Minibinder design against a Halovivax copper-binding protein

A surface that mixes carboxylates and exposed backbone with leucine and proline side chains poses a chemical problem: a binder has to cover the nonpolar groups while compensating the polar ones for the water they lose. The target here, a plastocyanin/azurin family copper-binding protein from Halovivax sp. TS33, presented such a site. All structures and binding effects below were computed, not measured.

Target sequence: MESRRYALRTIAVAALGGIAGCQGLAGQGSTNDEVDIRAGPRGHLEYDPEELTVSVGDTVVWGFPSENHNVCCVPADSDLADLPAGTEPFASYGDGEPLETVESGETYEHTFDVPGTYVYVCTPHEGAGMTGTVEVRDPAE

Starting design, 82 residues: QREFSREEMREQWRLFEEYAREEYGVDEVDDLSQEELAEAIYKFIEREFGPVRLDVKKIVKKYFMFDKKIIFRYILRKFAAQ

Folding the sequences together gives this model.
């Protein structure tokens, strides 16, 4: 009968960067000024990231590195905008001003209190398909 | 004053697209010049709804680089809010 010996091979155990000790020290400095989503990075007609997942109660911050962008989650103002039933619409602009954009270098933020899928749009660029999604999850699920 | 439902606005846009193609000989609204877009919106609203008091030319000039559907909807809602 055949007899076998196994050599246990631990392949690349700490190959995850060869810097395994560094994760414990990755206390990054300033996260207070970080944006979560960039609208129009380098002038492209997109949100980056296009999709973001957060938890109920999280505040999402949009940065605007270029001009002529906004945030619209108002179904009355866009065919593409959508949000969970019974939630209030939100936008970076005031009521009646759906063409108003956020000045380059400024930010907009919104706190999500209701779980579900939020589809938002840049109204100046709706025809180009400049949309984004925020998925808001209940942590108890 | 009049409020347009989301469905009504879609229909008005569809009718405007057809109007632009027929009256200006373009394949799409995006093919209209700034002056043509302003004239087309003005005449379409005037024909469908009556006298237009908005400075449509000024609005179109300001926002011409934006999506034309959004410009059209903005002007129509401003007209209806008078």

Each variant was made from the working design, the best one so far, and compared with it. Target residues are labelled as such, and all others belong to the binder.

The first variant combined F66I and I70T. F66, in the loop before helix 4, lay against target N68, L99, T101 and P124, while I70 in helix 4 touched target L99, T123 and E126. The pair was predicted to be strongly deleterious, and no reliable binding mode emerged. Both replacements were smaller and may have covered target L99 poorly.

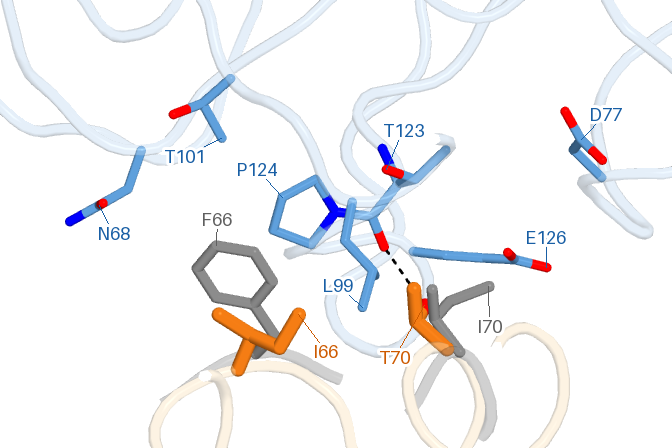
I70T and F66I near target L99, T123 and P124, with old side chains gray, new ones orange and target residues blue. Here and below, any dashes link polar atoms that lie close in one sampled model; the discussion ignores those that don't recur across predictions.

Next came E3K and D67W. E3 had no lasting target contact, whereas loop residue D67 hydrogen-bonded to the backbone of target P124 and G127. This variant was predicted to be strongly beneficial and became the working design. W67 kept the backbone bond to target P124 and rested against target E126 and G127, while K3 stayed free. Elsewhere, R73 gained a bond to the backbone of target D77, and I70 lost touch with target E126. The indole may have buried more surface, and E3K may have suited the acidic target from a distance.

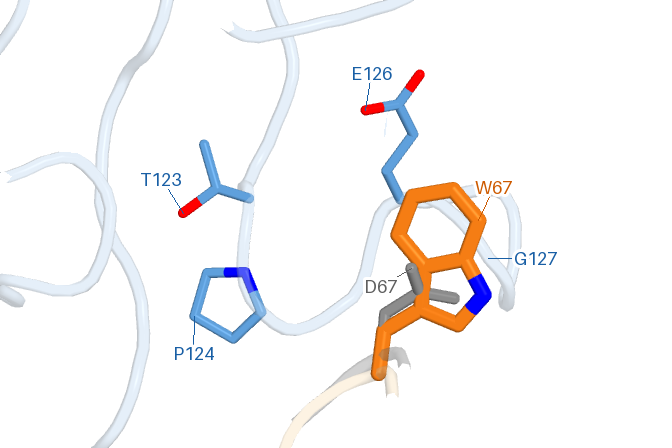
D67W beside target P124, E126 and G127.

R6M, Y63L and F66H were tried together. R6 in helix 1 bonded to the backbone of target P75, S78 and D79, and Y63 in helix 3 shared target L99 with F66. The predicted effect was strongly deleterious. The binder could not be placed with confidence, perhaps because methionine lacked arginine's hydrogen-bond donors and the nonpolar cover over target L99 was reduced.

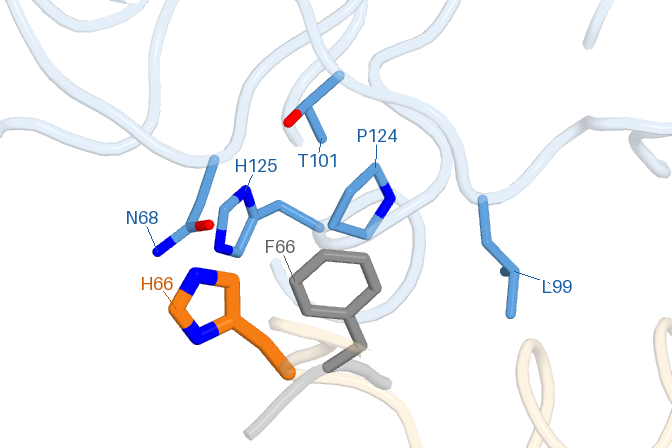
F66H laid onto the earlier pose, near target N68, L99 and P124.

Q12N and E22R changed two helix 1 residues with no steady partner on the target. The combination was predicted to be deleterious. Neither new residue gained a partner, so the contacts did not explain the result.

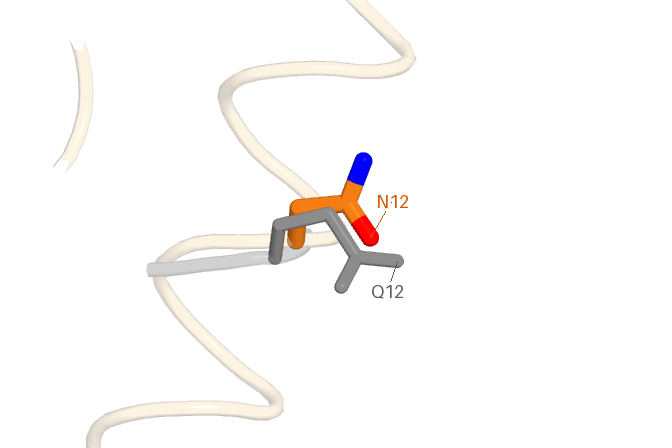
Q12N, with no target residue close enough to draw.

Another variant carried R6F, R10Y and K78R. R6 bonded to the backbone around target D79, and its helix 1 neighbour R10 formed a salt bridge with that aspartate. K78 in helix 4 engaged target G96 and E97. The prediction was strongly deleterious, with no dependable complex. Replacing two cations with aromatic rings probably left target D79 poorly compensated.

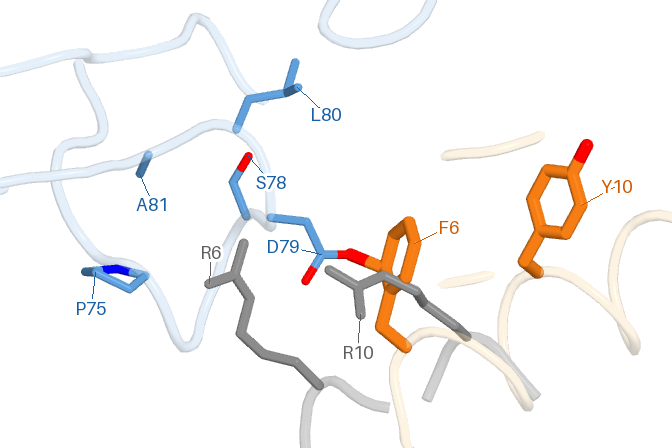
R6F and R10Y near target P75, S78 and D79.

F66L, W67N and Y74R replaced three aromatic residues. F66 and W67 met at target P124, and Y74 in helix 4 lay on target P98 and L99. These mutations were predicted to be highly deleterious, and the binding mode became uncertain. Lost ring packing and a new charge beside target L99 were both plausible causes.

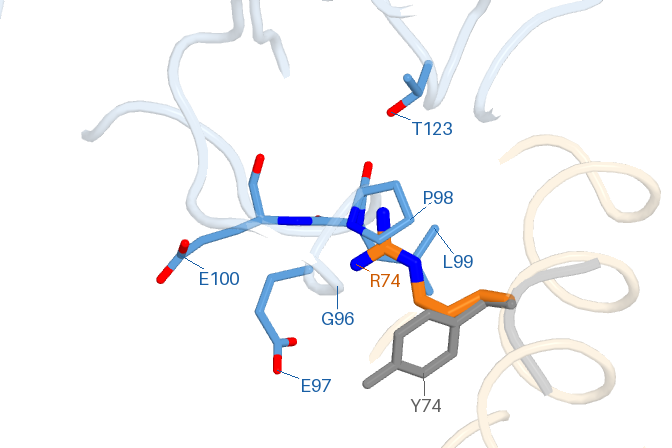
Y74R laid onto the earlier pose, near target E97, P98 and L99.

F66R, K69L and K78G altered the ring on target L99 and P124, along with the helix 4 salt bridges from K69 to target D79 and from K78 to target E97. A strongly deleterious effect was predicted, without a trustworthy pose. The variant likely put charge where packing was needed and removed it where acids were waiting.

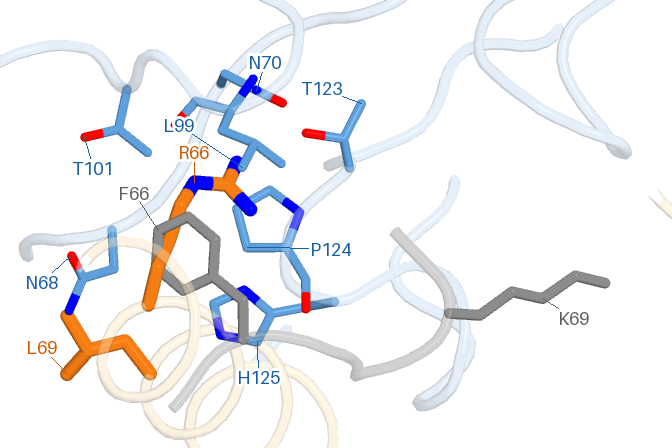
F66R and K69L laid onto the earlier pose, near target N68, L99 and P124.

R2F, W67D and I70N followed. R2 had no steady contact, W67 lay against target E126 and G127, and I70 touched target L99 and T123. The set was predicted to be beneficial and was carried forward, with K3 retained. F2 stayed free, and the restored D67 bonded to the backbone of target P124 and G127. N70 hydrogen-bonded to target E126 and the backbone of target T123. K69 also gained packing against target D79, and R73 against target D77 and S78. An amide at position 70 may have satisfied polar groups that isoleucine could only cover, though its effect was not isolated.

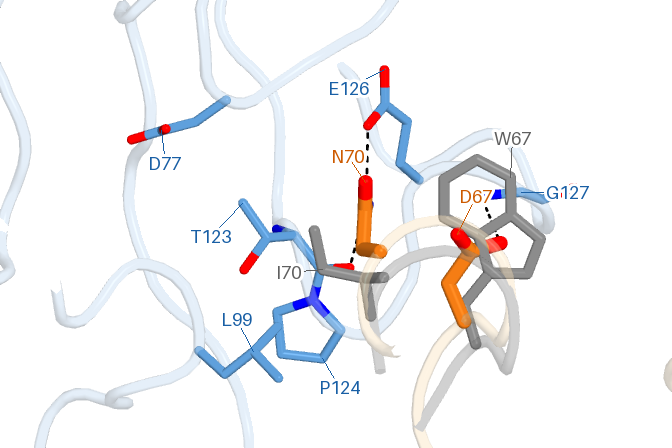
W67D and I70N beside target T123, P124, E126 and G127.

R10K, R73W and R77S were made on this new working design. R10 and R73 formed salt bridges with target D79, and R77, a turn beyond R73 in helix 4, engaged target A76 and D77. The outcome was predicted to be strongly deleterious. The binder adopted a different pose, with K10 at target G43 and L45, W73 on target N68, P124 and H125, and S77 at target P124, E126 and G127. Losing the arginines probably released it from the aspartates.

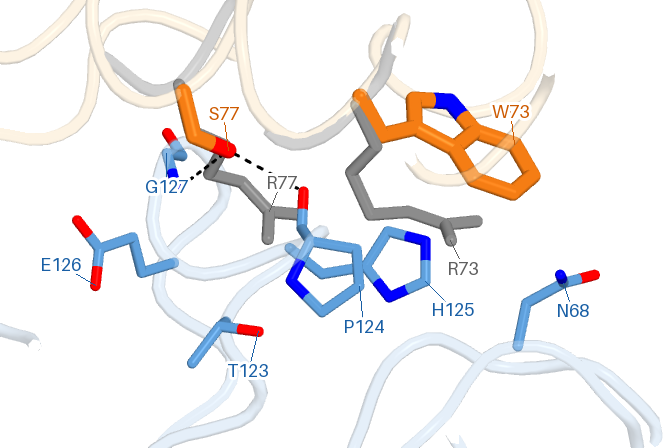
R73W and R77S near target N68, P124 and E126, with the old binder laid onto the new pose.

K43R in helix 2 and K57R in helix 3 replaced lysines that made no lasting target contact. They were predicted to be neutral and were not kept. The arginines preserved the charge and likewise found no partner.

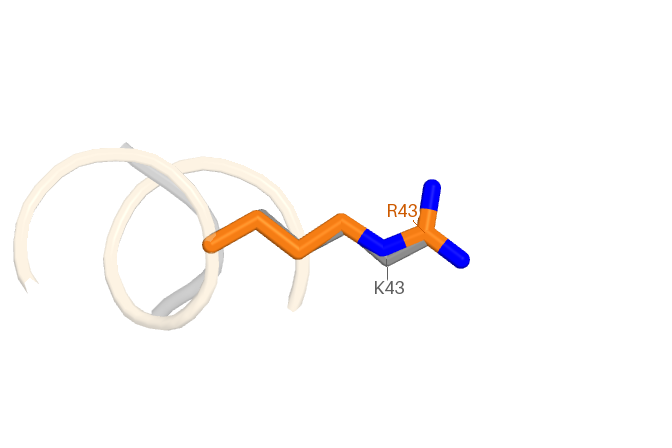
K43R, with no target residue in drawing range.

E22R, K57R and A81Q involved noncontacting positions in helices 1, 3 and 4. The predicted effect was neutral, and the working design stood. The new residues stayed free, and a bond gained between K78 and the backbone of target G96 brought no evident advantage.

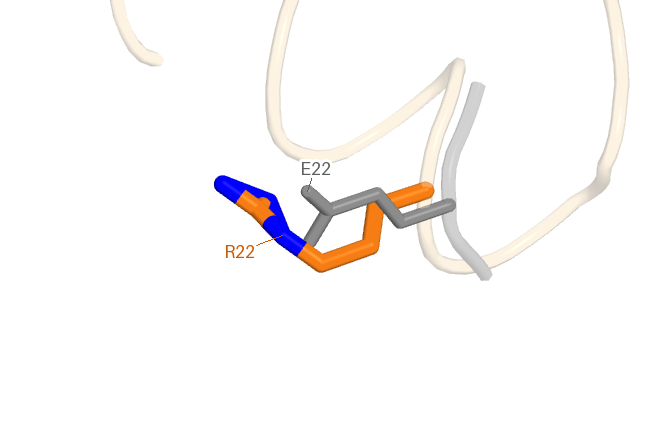
E22R, with no target residue near enough to show.

K43R was then paired with M65Q, in the loop next to F66. Neither original residue had a steady target contact. This variant, too, was predicted to be neutral and was set aside. Neither replacement engaged the target, which probably explained the tolerance.

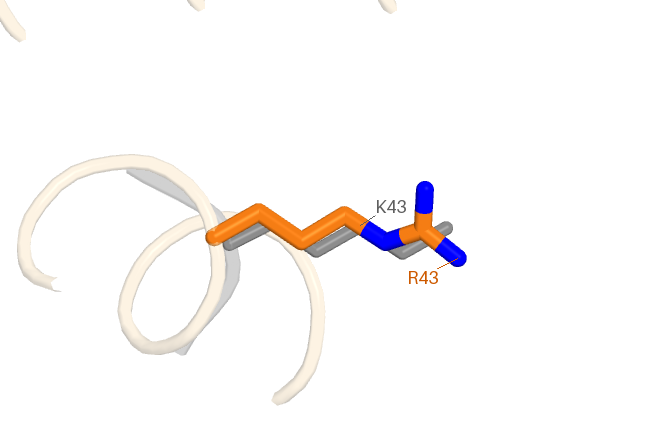
K43R, without any target residue close enough to appear.

R6Q, R73Y and Y74G changed three interface residues. R6 bonded to the backbone of target S78, D79 and A81, R73 spanned target D77 to D79, and Y74 bonded to target E97 while covering target P98 and L99. The variant was predicted to be deleterious. Q6 kept those backbone bonds and added one to target P75, but Y73 touched only target S78 and G74 scarcely reached its former packing partners. F66 lost target L99, R77 lost its bond to target A76, and D67 came near the like charge of target E126. The missing salt bridge and packing likely outweighed what glutamine preserved.

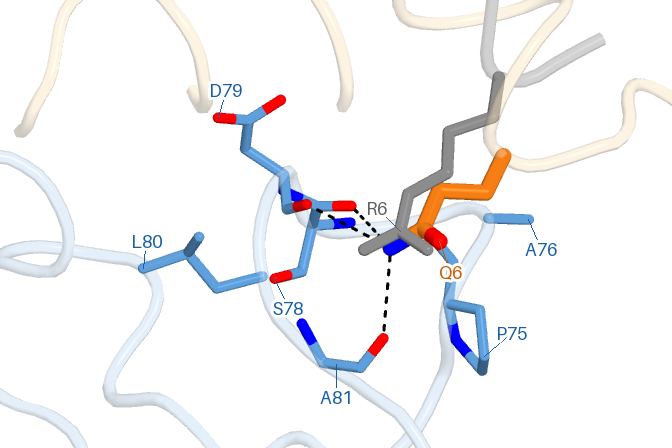
R6Q beside target P75, S78, D79 and A81.

The same three residues, starting from the same contacts, were next mutated as R6W, R73T and Y74F. Here the prediction was strongly deleterious. W6 lay along target A76 to D79 but bonded only to the backbone of target P75. T73 made no steady contact, and F74 kept its packing without the bond to target E97. R10, K69 and R77 also lost contacts. Nonpolar contact apparently could not replace the polar network.

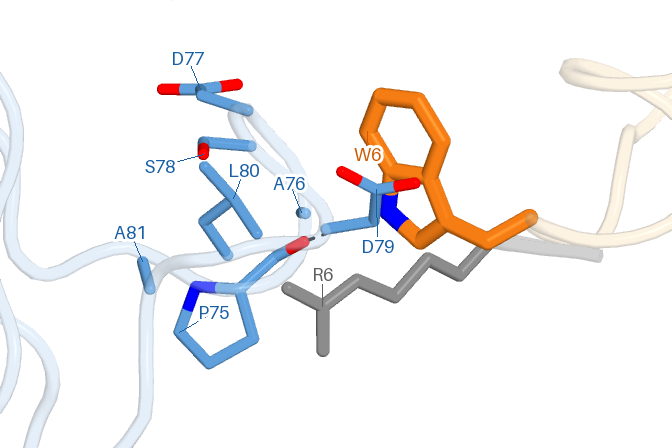
R6W alongside target P75 through A81.

D67G, K69Y and R77M affected the bonds from D67 to target P124 and G127 and the salt bridges from K69 to target D79 and from R77 to target D77. Together they were predicted to be highly deleterious. No convincing complex formed, possibly because two charge pairs disappeared while glycine loosened the loop.

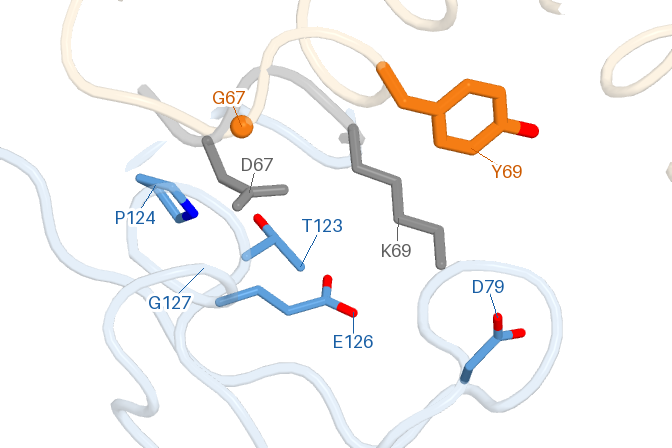
D67G and K69Y near target D79, P124 and G127.

F66I was combined with K78M. F66 sat among target N68, L99, T101 and P124, and K78 paired with target E97. The pair was predicted to be strongly deleterious and left the pose unresolved. Branched isoleucine may have been a poor substitute for a flat ring, although the lost charge could also have mattered.

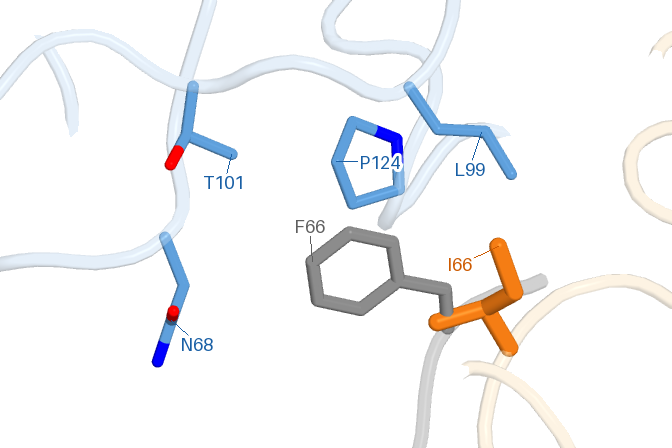
F66I among target N68, L99, T101 and P124.

E22R and K57R, both at positions without lasting contacts, were then tried as a pair. The prediction was neutral, neither arginine engaged the target, and they were not retained. This hinted that Q12N was the costlier partner of E22R earlier, though the working design had since changed.

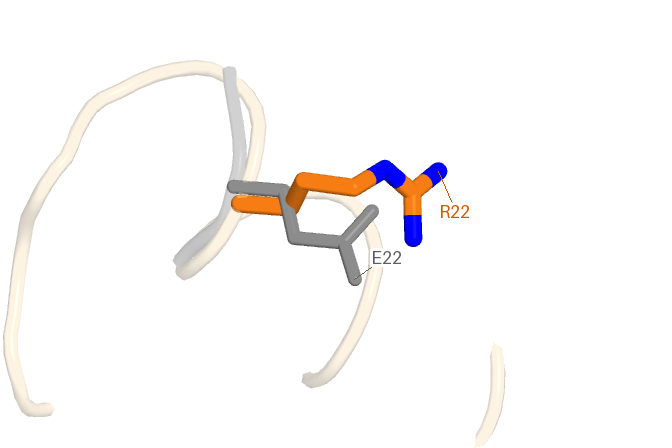
E22R, with no target residue within drawing distance.

R6I, K69E and R73Y changed three residues that converged on target D79, the first through its backbone and the others through salt bridges. The effect was predicted to be strongly deleterious, with no reliable placement. Removing three cations and adding a carboxylate probably turned local attraction into repulsion.

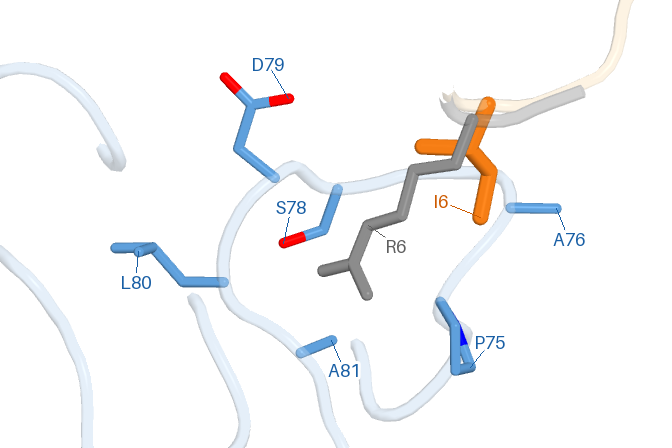
R6I laid onto the earlier pose, near target P75, S78 and D79.

F66E and R77S replaced the ring on target L99 and P124 and the arginine on target A76 and D77. This variant was also predicted to be strongly deleterious, and its binding mode was uncertain. Glutamate was likely costly to bury against nonpolar residues, and serine could not supply the salt bridge.

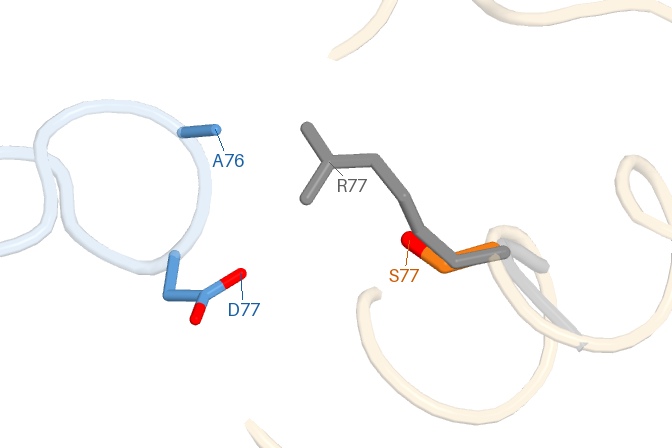
R77S laid onto the earlier pose, beside target A76 and D77.

The best design overall carried R2F, E3K and I70N, with position 67 back at aspartate. Relative to the start, these mutations together were predicted to be strongly beneficial, and the interface was modelled with confidence.

Final design: QFKFSREEMREQWRLFEEYAREEYGVDEVDDLSQEELAEAIYKFIEREFGPVRLDVKKIVKKYFMFDKKNIFRYILRKFAAQ

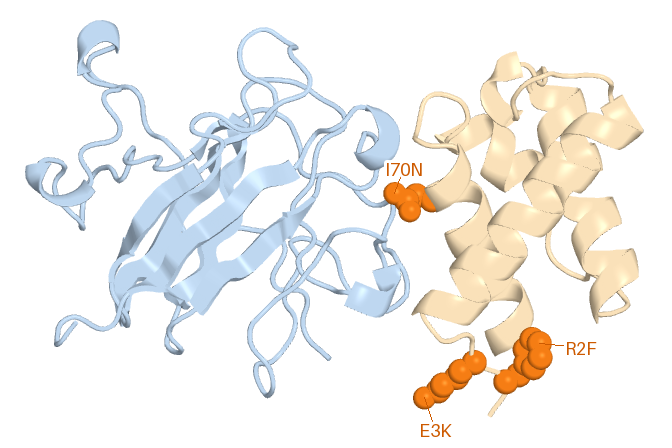
The final complex, with the target pale blue, the binder pale orange and side chains that differ from the start as orange spheres.

The predictions favored a binder that met the target's acids with long cationic side chains: R6, R10, K69 and R73 around target D79, R77 at target D77, and K78 at target E97. The arginines also bonded to exposed backbone. Alongside them, the aromatic rings of Y63, F66 and Y74 covered target L99 and its surroundings. At the edge formed by target T123 to G127, the favored design had a hydrogen-bonding amide at position 70, while both aspartate and tryptophan at position 67 preserved the backbone bond to target P124.

Because mutations always came in groups, these preferences remain inferences. Swapping lysine for arginine away from the interface offered no predicted gain. The changes to avoid, by these predictions, were replacing F66, stripping the other rings from target L99, and exchanging the cations around target D77 and D79 for uncharged or acidic residues.